The starting design is a 121-residue nanobody with no well-defined position on its target, glutaredoxin-1 from Neocopepoda. Every structure and outcome here is computed, and none has been tested in the laboratory.

Target sequence: MTNKDKSYVEGQIKSKKVFVISKTYCPFATKAKDVLKKYDISPENIEILEIDGSEFCEEIQDYMKSLTGARTVPRVFIGGECIGGGSETESLHKSKKLEPMLKNVGAI

Starting nanobody: QVQLVESGGGSVQAGGSLRLSCAASGVTSSDYGMGWFRQAPGKQREFVAAIDVGDGKTYYADSVKGRFTITRDNAKNTMYLQMDSLKPEDTAVYYCNAYVENANGKEEEYWGQGTQVTVSS

In silico complex, binder last:
């Protein structure tokens, strides 16, 4: 049984082409997920972790603060690098920069 | 700059009702989420309910569905949690939470101070 704690999150950031820290009720997280759905990313290339019910929720958010400068959800990683939250993800999509980033890491 | 102020906590008998309020000030965006979390002594903080201010979608933890109702007064920037059919296991400190876009376009998370709800058998 795998605990989805800080160590799990660190591993997913390093190994997944697209990784998203999310909360089910957060409108900015929903925005990021809806944008990413437009690209038909293969399931093996994307992992979305909903942390709102997790006992590690605050631990993960604290880790996100130390790693990326923000503890809020969403935190969106492409190729192991944080691109920001929902607003940044949407901005990259609207400016047509998100598709090249996804292709570059092989997510699409 | 964003402040969240909870009110409406108190003591009630099992089966009773309470209504919590969370007034938000300093919010300049119309697209944000607000919600309630609770924490009982010795337990993890857990999600209760949330509302997306932009589209009005509501979310509830399974343990409160059908008993709690979250609503919002847009004119007052105030969220309400109507808690009906209260049970002793609902006893906790209830915290208001918000995800708000700040002036720099970055998402920020805010918490209120908490309000105590005590349900006695």
């Amino acid at each position: 049984m795998t605990n989805k704690d800080k160590s799990y999150v660190e591993g997913q950031i390093k190994s997944k082409k697209v990784f998203v820290i999310s909360k089910t009720y957060c409108p900015f997280a929903t925005k990021a997920k809806d944008v990413l759905k437009k690209y038909d990313i293969s399931p093996e290339n994307i992992e979305i972790l909903e942390i709102d019910g997790s006992e590690f929720c605050e631990e993960i958010q604290d880790y996100m603060k130390s790693l990326t400068g923000a503890r809020t959800v969403p935190r969106v990683f492409i190729g192991g690098e944080c691109i920001g939250g929902g607003s940044e993800t949407e901005s990259l999509h609207k400016s047509k920069k998100l598709e090249p980033m996804l292709k570059n890491v092989g997510a699409i | 700059q964003v402040q969240l102020v909870e009110s409406g906590g108190g003591s009630v008998q099992a089966g009773g009702s309470l209504r919590l309020s969370c007034a938000a000030s300093g919010v300049t965006s119309s697209d944000y989420g607000m919600g309630w979390f609770r924490q009982a002594p010795g337990k993890q903080r857990e999600f209760v309910a949330a509302i997306d201010v932009g589209d009005g979608k509501t979310y509830y933890a399974d343990s409160v569905k059908g008993r709690f109702t979250i609503t919002r007064d847009n004119a007052k920037n105030t969220m309400y949690l109507q808690m009906d059919s209260l049970k002793p296991e609902d006893t906790a400190v209830y915290y208001c939470n918000a995800y708000v876009e700040n002036a720099n376009g970055k998402e920020e998370e805010y918490w209120g101070q908490g309000t105590q709800v005590t349900v006695s058998s």

Residues are numbered sequentially along each chain, without an antibody numbering scheme. Each design mutates the best one so far, called the reference, and is compared with it.

## Design 1: Y99E

Problem: The binder's Tyr99 lies in CDR3, the third binding loop, and has no reliable contacts to go by. What does Y99E, trading the ring for an acid, do?

Solution: It is predicted to weaken binding. The nanobody's placement stays uncertain, so no contact explains why.

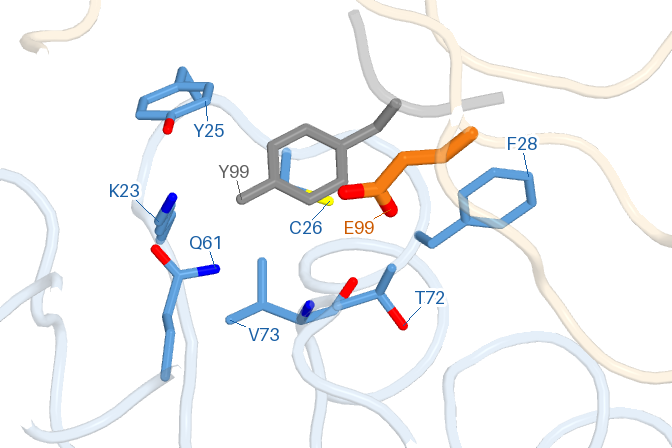
Y99E, with the old side chain gray, the new one orange, and target residues including Lys23, Tyr25 and Cys26 blue. These views use one predicted model apiece and draw its polar contacts as dashes; some don't hold up in repeat predictions, and the text doesn't count them.

## Design 2: Y99S

Problem: How does Y99S, which puts a small polar side chain at the same position, compare with the start?

Solution: It is inferior by the score, again without a settled pose. Both replacements give up nonpolar surface, which may matter here.

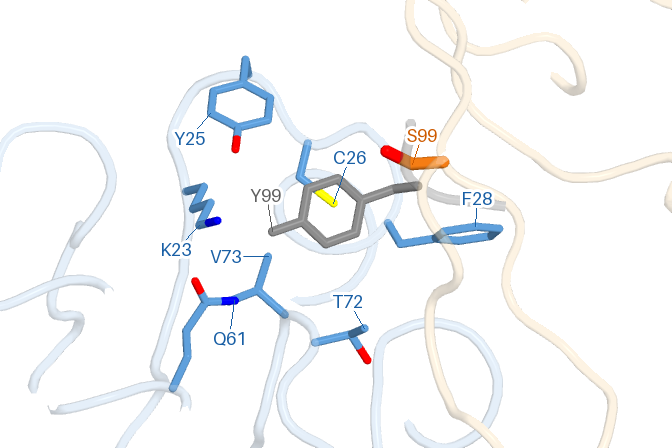
Y99S near target Lys23, Tyr25 and Cys26.

## Design 3: Y32P

Problem: The binder's Tyr32, in CDR1, has no assignable partner. What happens when Y32P removes its ring and constrains the backbone?

Solution: The calculation disfavors it. No dependable pose emerges, though the loop may need tyrosine to keep its shape.

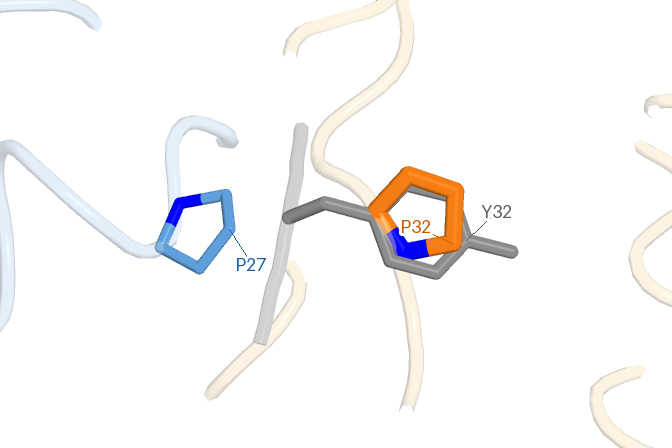
Y32P beside target Pro27, with the old binder laid onto the new pose.

## Design 4: E107P

Problem: The contacts of the binder's Glu107, in CDR3, are equally uncertain. Does E107P, exchanging charge for rigidity, make a difference?

Solution: Predicted affinity is about the same, and the start remains the reference. Placement is still unresolved.

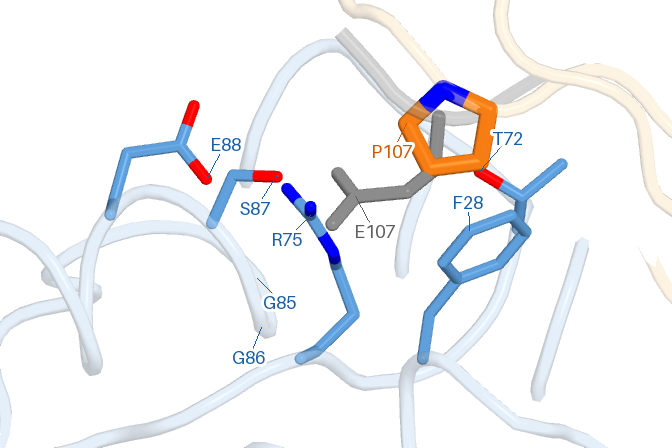
E107P near target Phe28, Gly86, Ser87 and Glu88.

## Design 5: E107D

Problem: What about E107D, which keeps that charge on a shorter side chain?

Solution: Predicted affinity is lower. Since proline is tolerated, lost reach alone seems an unlikely cause, and there is no trustworthy pose to suggest another.

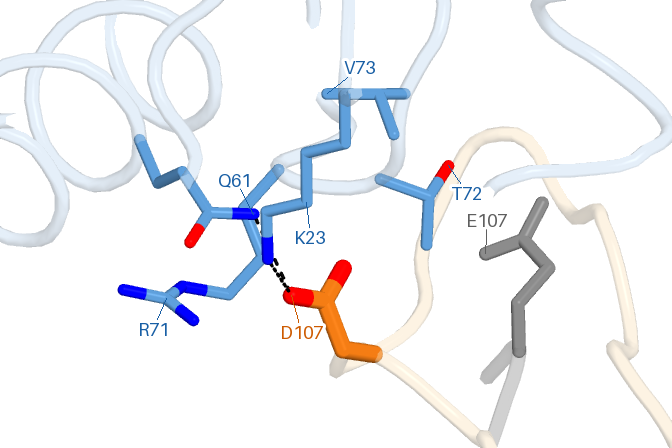
E107D near target Lys23, Gln61 and Arg71, with the old binder laid onto the new pose.

## Design 6: M34I

Problem: The binder's Met34, in CDR1, has no established contacts. What follows from M34I, which substitutes a branched, less flexible hydrophobic residue?

Solution: The modelled interface improves, and this becomes the reference. The nanobody now takes a defined pose, yet Ile34 makes no consistent contact with the target. This position usually points into the nanobody core, so isoleucine may steady the loop from within.

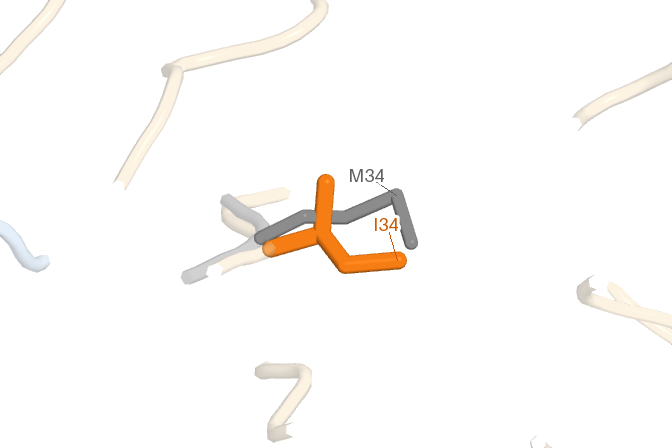
M34I, with no target residue close enough to be drawn.

## Design 7: Y59D

Problem: The binder's Tyr59, in CDR2, rests against target Tyr25. How does Y59D fare?

Solution: It is disfavored by the calculation, and the pose becomes uncertain. A short, charged aspartate probably cannot replace the packing between aromatic rings.

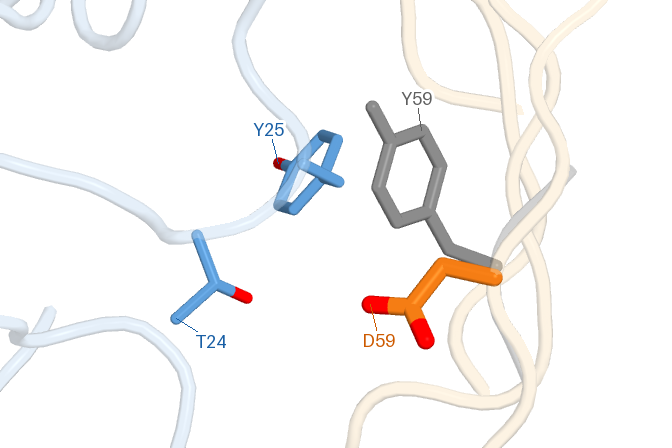
Y59D near target Thr24 and Tyr25, with the variant laid onto the earlier design's pose.

## Design 8: G33N

Problem: The binder's Gly33, in CDR1, just grazes target Pro27. What does adding a polar side chain through G33N do?

Solution: Predicted affinity is far lower, and the defined pose is lost. There may be too little room for asparagine.

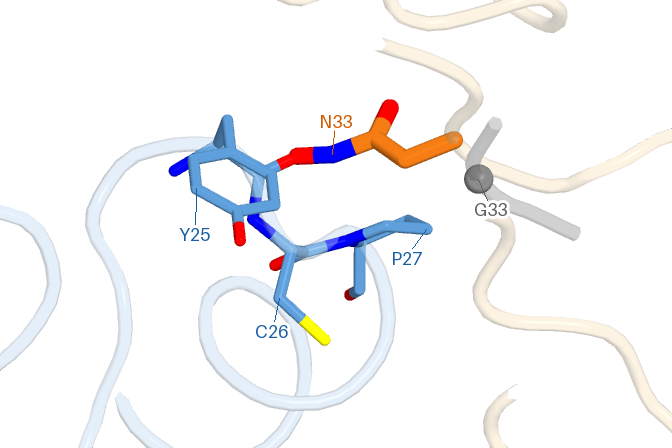
G33N beside target Tyr25, Cys26 and Pro27.

## Design 9: E109R

Problem: The binder's Glu109, in CDR3, forms salt bridges with target Lys23 and Arg71. What happens when E109R reverses its charge?

Solution: The modelled interface deteriorates sharply, leaving no reliable placement. Arginine is probably repelled by the same basic residues that attract glutamate.

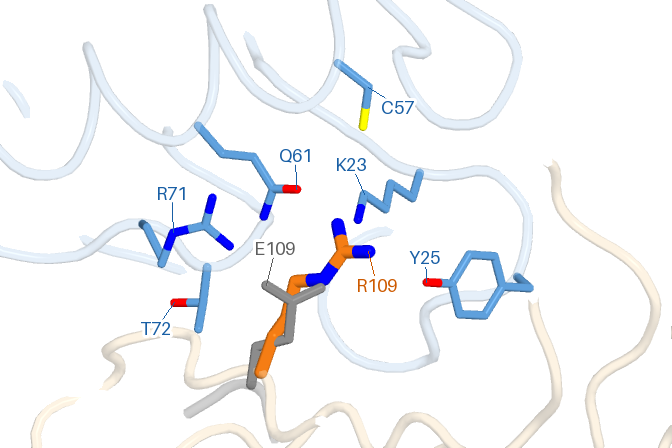
E109R near target Lys23, Gln61 and Arg71, with the variant laid onto the earlier design's pose.

## Design 10: Y99W

Problem: In the reference, binder Tyr99 hydrogen-bonds to target Lys23 and Gln61 and lies against Lys23, Tyr25, Cys26, Phe28, Thr72 and Val73. How does the larger ring of Y99W compare?

Solution: It is far inferior by the score, and the nanobody no longer settles in place. Tryptophan is likely too bulky for such enclosed surroundings.

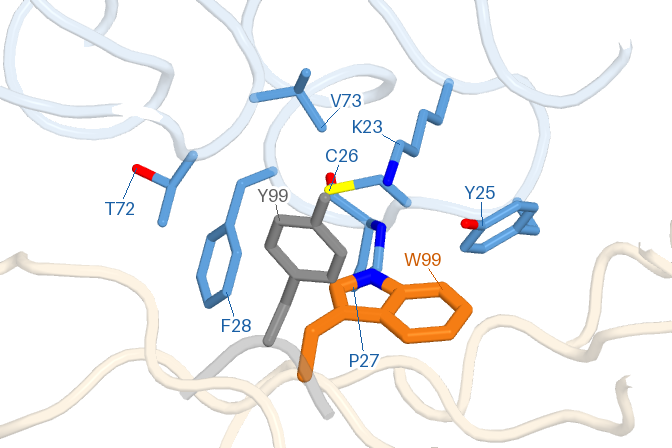
Y99W among target Lys23, Tyr25, Cys26, Phe28 and Val73.

## Design 11: D52R

Problem: The binder's Asp52, in CDR2, only brushes target Pro27. What does D52R, bringing length and positive charge, change?

Solution: It is predicted to strengthen binding and joins M34I in the reference. Arg52 packs against target Pro27, plausibly because its longer hydrocarbon stem can cover the proline ring.

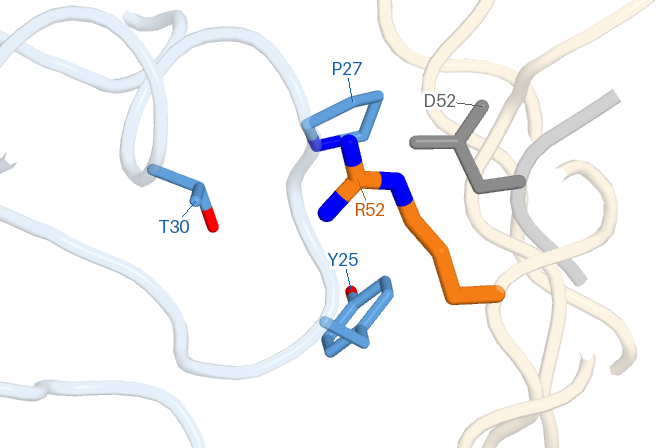
D52R near target Tyr25, Pro27 and Thr30.

## Design 12: Y99L

Problem: Binder Tyr99 still hydrogen-bonds to target Lys23 and Gln61 and contacts Tyr25, Cys26, Thr72 and Val73. What comes of Y99L, with a smaller, purely nonpolar side chain?

Solution: Predicted affinity is much higher, and the mutation is carried forward. Leu99 gives up the hydrogen bonds but packs against target Lys23, Tyr25 and Cys26. Elsewhere, binder Asp31 now meets target Pro27, binder Arg52 reaches Tyr25, and binder Glu101 hydrogen-bonds to Ser87. Leucine may fill the site while letting all three loops sit closer.

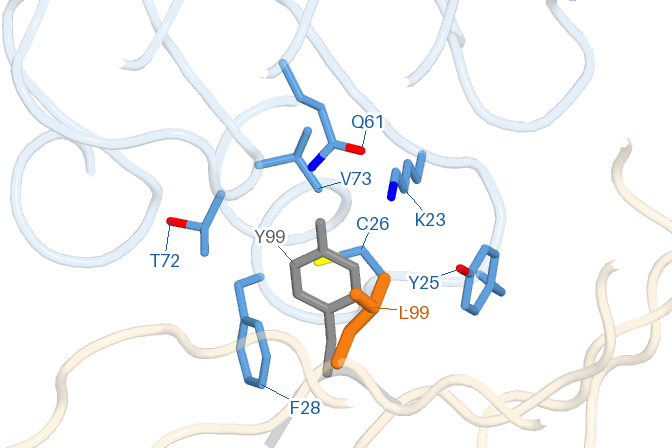
Y99L among target Lys23, Tyr25, Cys26 and Gln61.

## Design 13: E101R

Problem: The binder's Glu101, in CDR3, leans on target Phe28 and hydrogen-bonds to Ser87. How does the charge reversal E101R fare?

Solution: It is favored by the calculation and becomes the reference. Arg101 keeps those interactions, adds packing against target Ser87 and forms a salt bridge with Glu90. Binder Glu107 also gains contact with target Gly86 and a hydrogen bond to Ser87. A positive charge appears to suit this acidic helix.

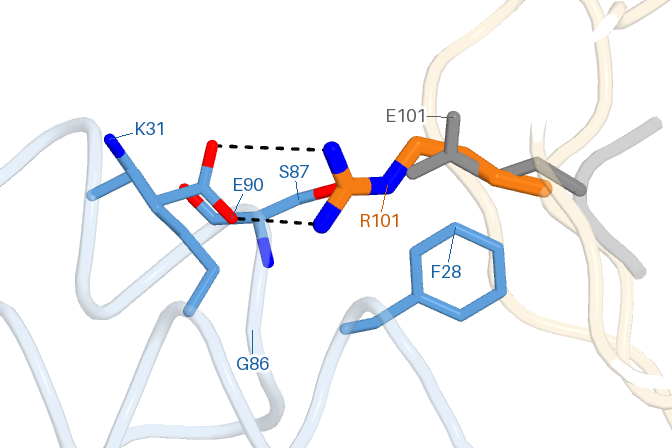
E101R near target Phe28, Ser87 and Glu90.

## Design 14: L99E

Problem: Binder Leu99 sits against target Lys23, Tyr25 and Cys26. What does L99E do by placing an acid there?

Solution: It is predicted to weaken binding greatly. Glu99 forms a salt bridge with target Lys23, but the leucine's packing disappears, and binder Phe37 and Asn97 lose their hold on target Tyr25. The charge pair apparently cannot repay those losses.

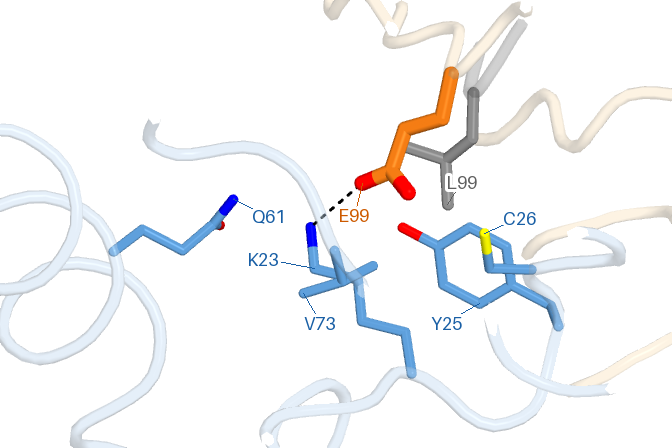
L99E beside target Lys23, Tyr25 and Cys26.

## Design 15: Y32D

Problem: Binder Tyr32 makes only glancing contact with target Pro27 and Phe28. What is the effect of Y32D?

Solution: The design is far inferior by the score. Asp32 skims the same residues, but binder Asp31, Arg45 and Arg52 lose their links to target Pro27, Glu58 and Thr30, respectively. Together with Y32P, this suggests that the ring supports the binder's own shape.

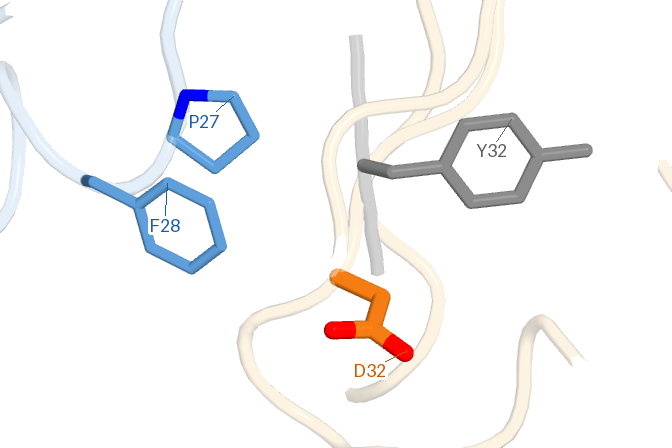
Y32D beside target Pro27 and Phe28.

## Design 16: L99N

Problem: L99N puts a polar amide of roughly leucine's size against target Lys23, Tyr25 and Cys26. How does it compare?

Solution: The modelled interface deteriorates badly. Asn99 packs only against target Cys26, and binder Arg101 loses its packing with Ser87 and its bridge to Glu90. Nonpolar character seems to matter alongside size.

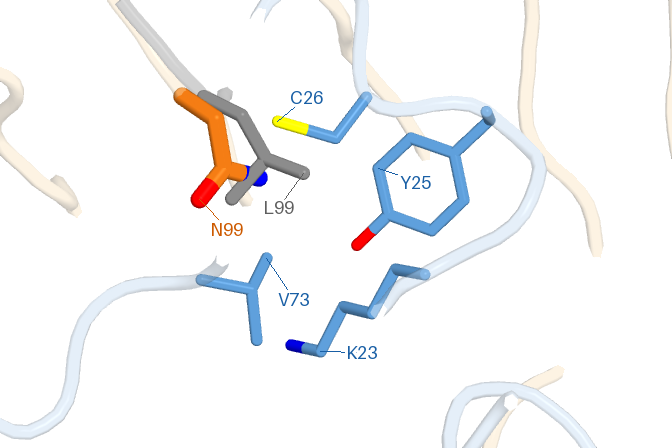
L99N near target Lys23, Tyr25, Cys26 and Val73.

## Design 17: G33I

Problem: Binder Gly33 now lightly touches target Tyr25 and Pro27. What does G33I do with a branched hydrophobic side chain?

Solution: The calculation strongly disfavors it, and no clear pose remains. As with asparagine, crowding is the likely cause.

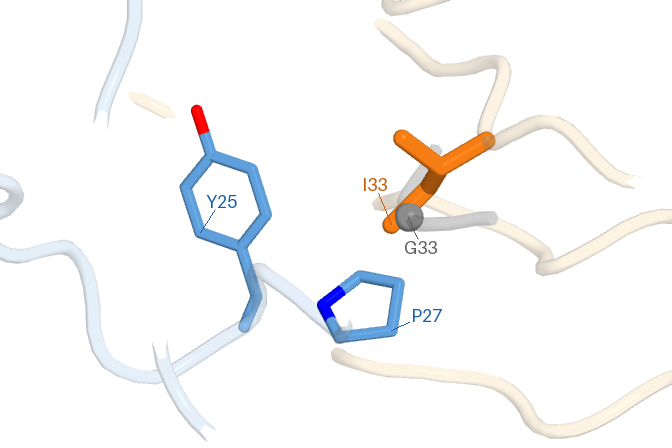
G33I beside target Tyr25 and Pro27.

## Design 18: G33A

Problem: How does G33A, adding a methyl group next to the same target residues, fare?

Solution: Predicted affinity is essentially unchanged, and the reference keeps glycine. Ala33 packs against target Tyr25, but binder Asp31 loses target Pro27 and binder Leu99 loses Lys23. The gain and losses may cancel.

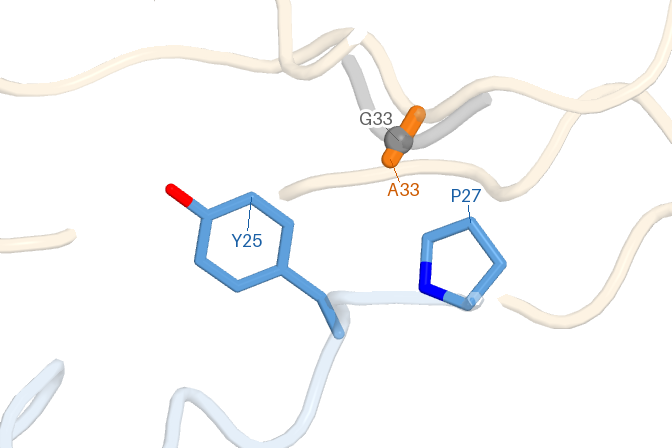
G33A beside target Tyr25 and Pro27.

## What this target wants

The best overall is design 13, carrying M34I, D52R, Y99L and E101R. It is far superior to the start by the score, and its interface is confidently modelled.

Final nanobody: QVQLVESGGGSVQAGGSLRLSCAASGVTSSDYGIGWFRQAPGKQREFVAAIRVGDGKTYYADSVKGRFTITRDNAKNTMYLQMDSLKPEDTAVYYCNALVRNANGKEEEYWGQGTQVTVSS

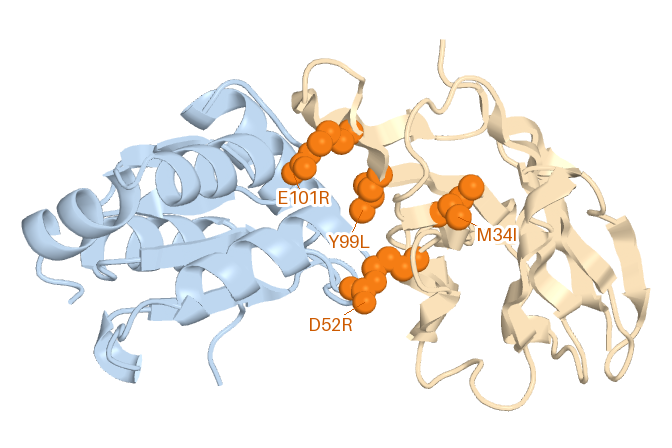
The final complex, with the target pale blue, the binder pale orange and the side chains that differ from the start as orange spheres.

The predictions favor a snug, largely nonpolar surface around target Tyr25, supplied by binder Phe37, Phe47, Ala50, Tyr59 and Leu99, with a hydrogen bond from Asn97. At binder position 99 they prefer a medium-sized hydrophobic residue. Binder Asp31 and the long Arg52 cover target Pro27, and Arg52 also hydrogen-bonds to Thr30.

Around this center, the favored design matches charges: binder Glu109 with target Lys23 and Arg71, binder Arg101 with Glu90, and binder Arg45 with Glu58. The binder's Ile34 and Tyr32 seem to help indirectly, by supporting CDR1.

On the binder, the calculations argue against tryptophan or glutamate, serine and asparagine at 99, side chains larger than alanine at 33, removing the rings at 32 or 59, aspartate at 107, and a positive charge at 109.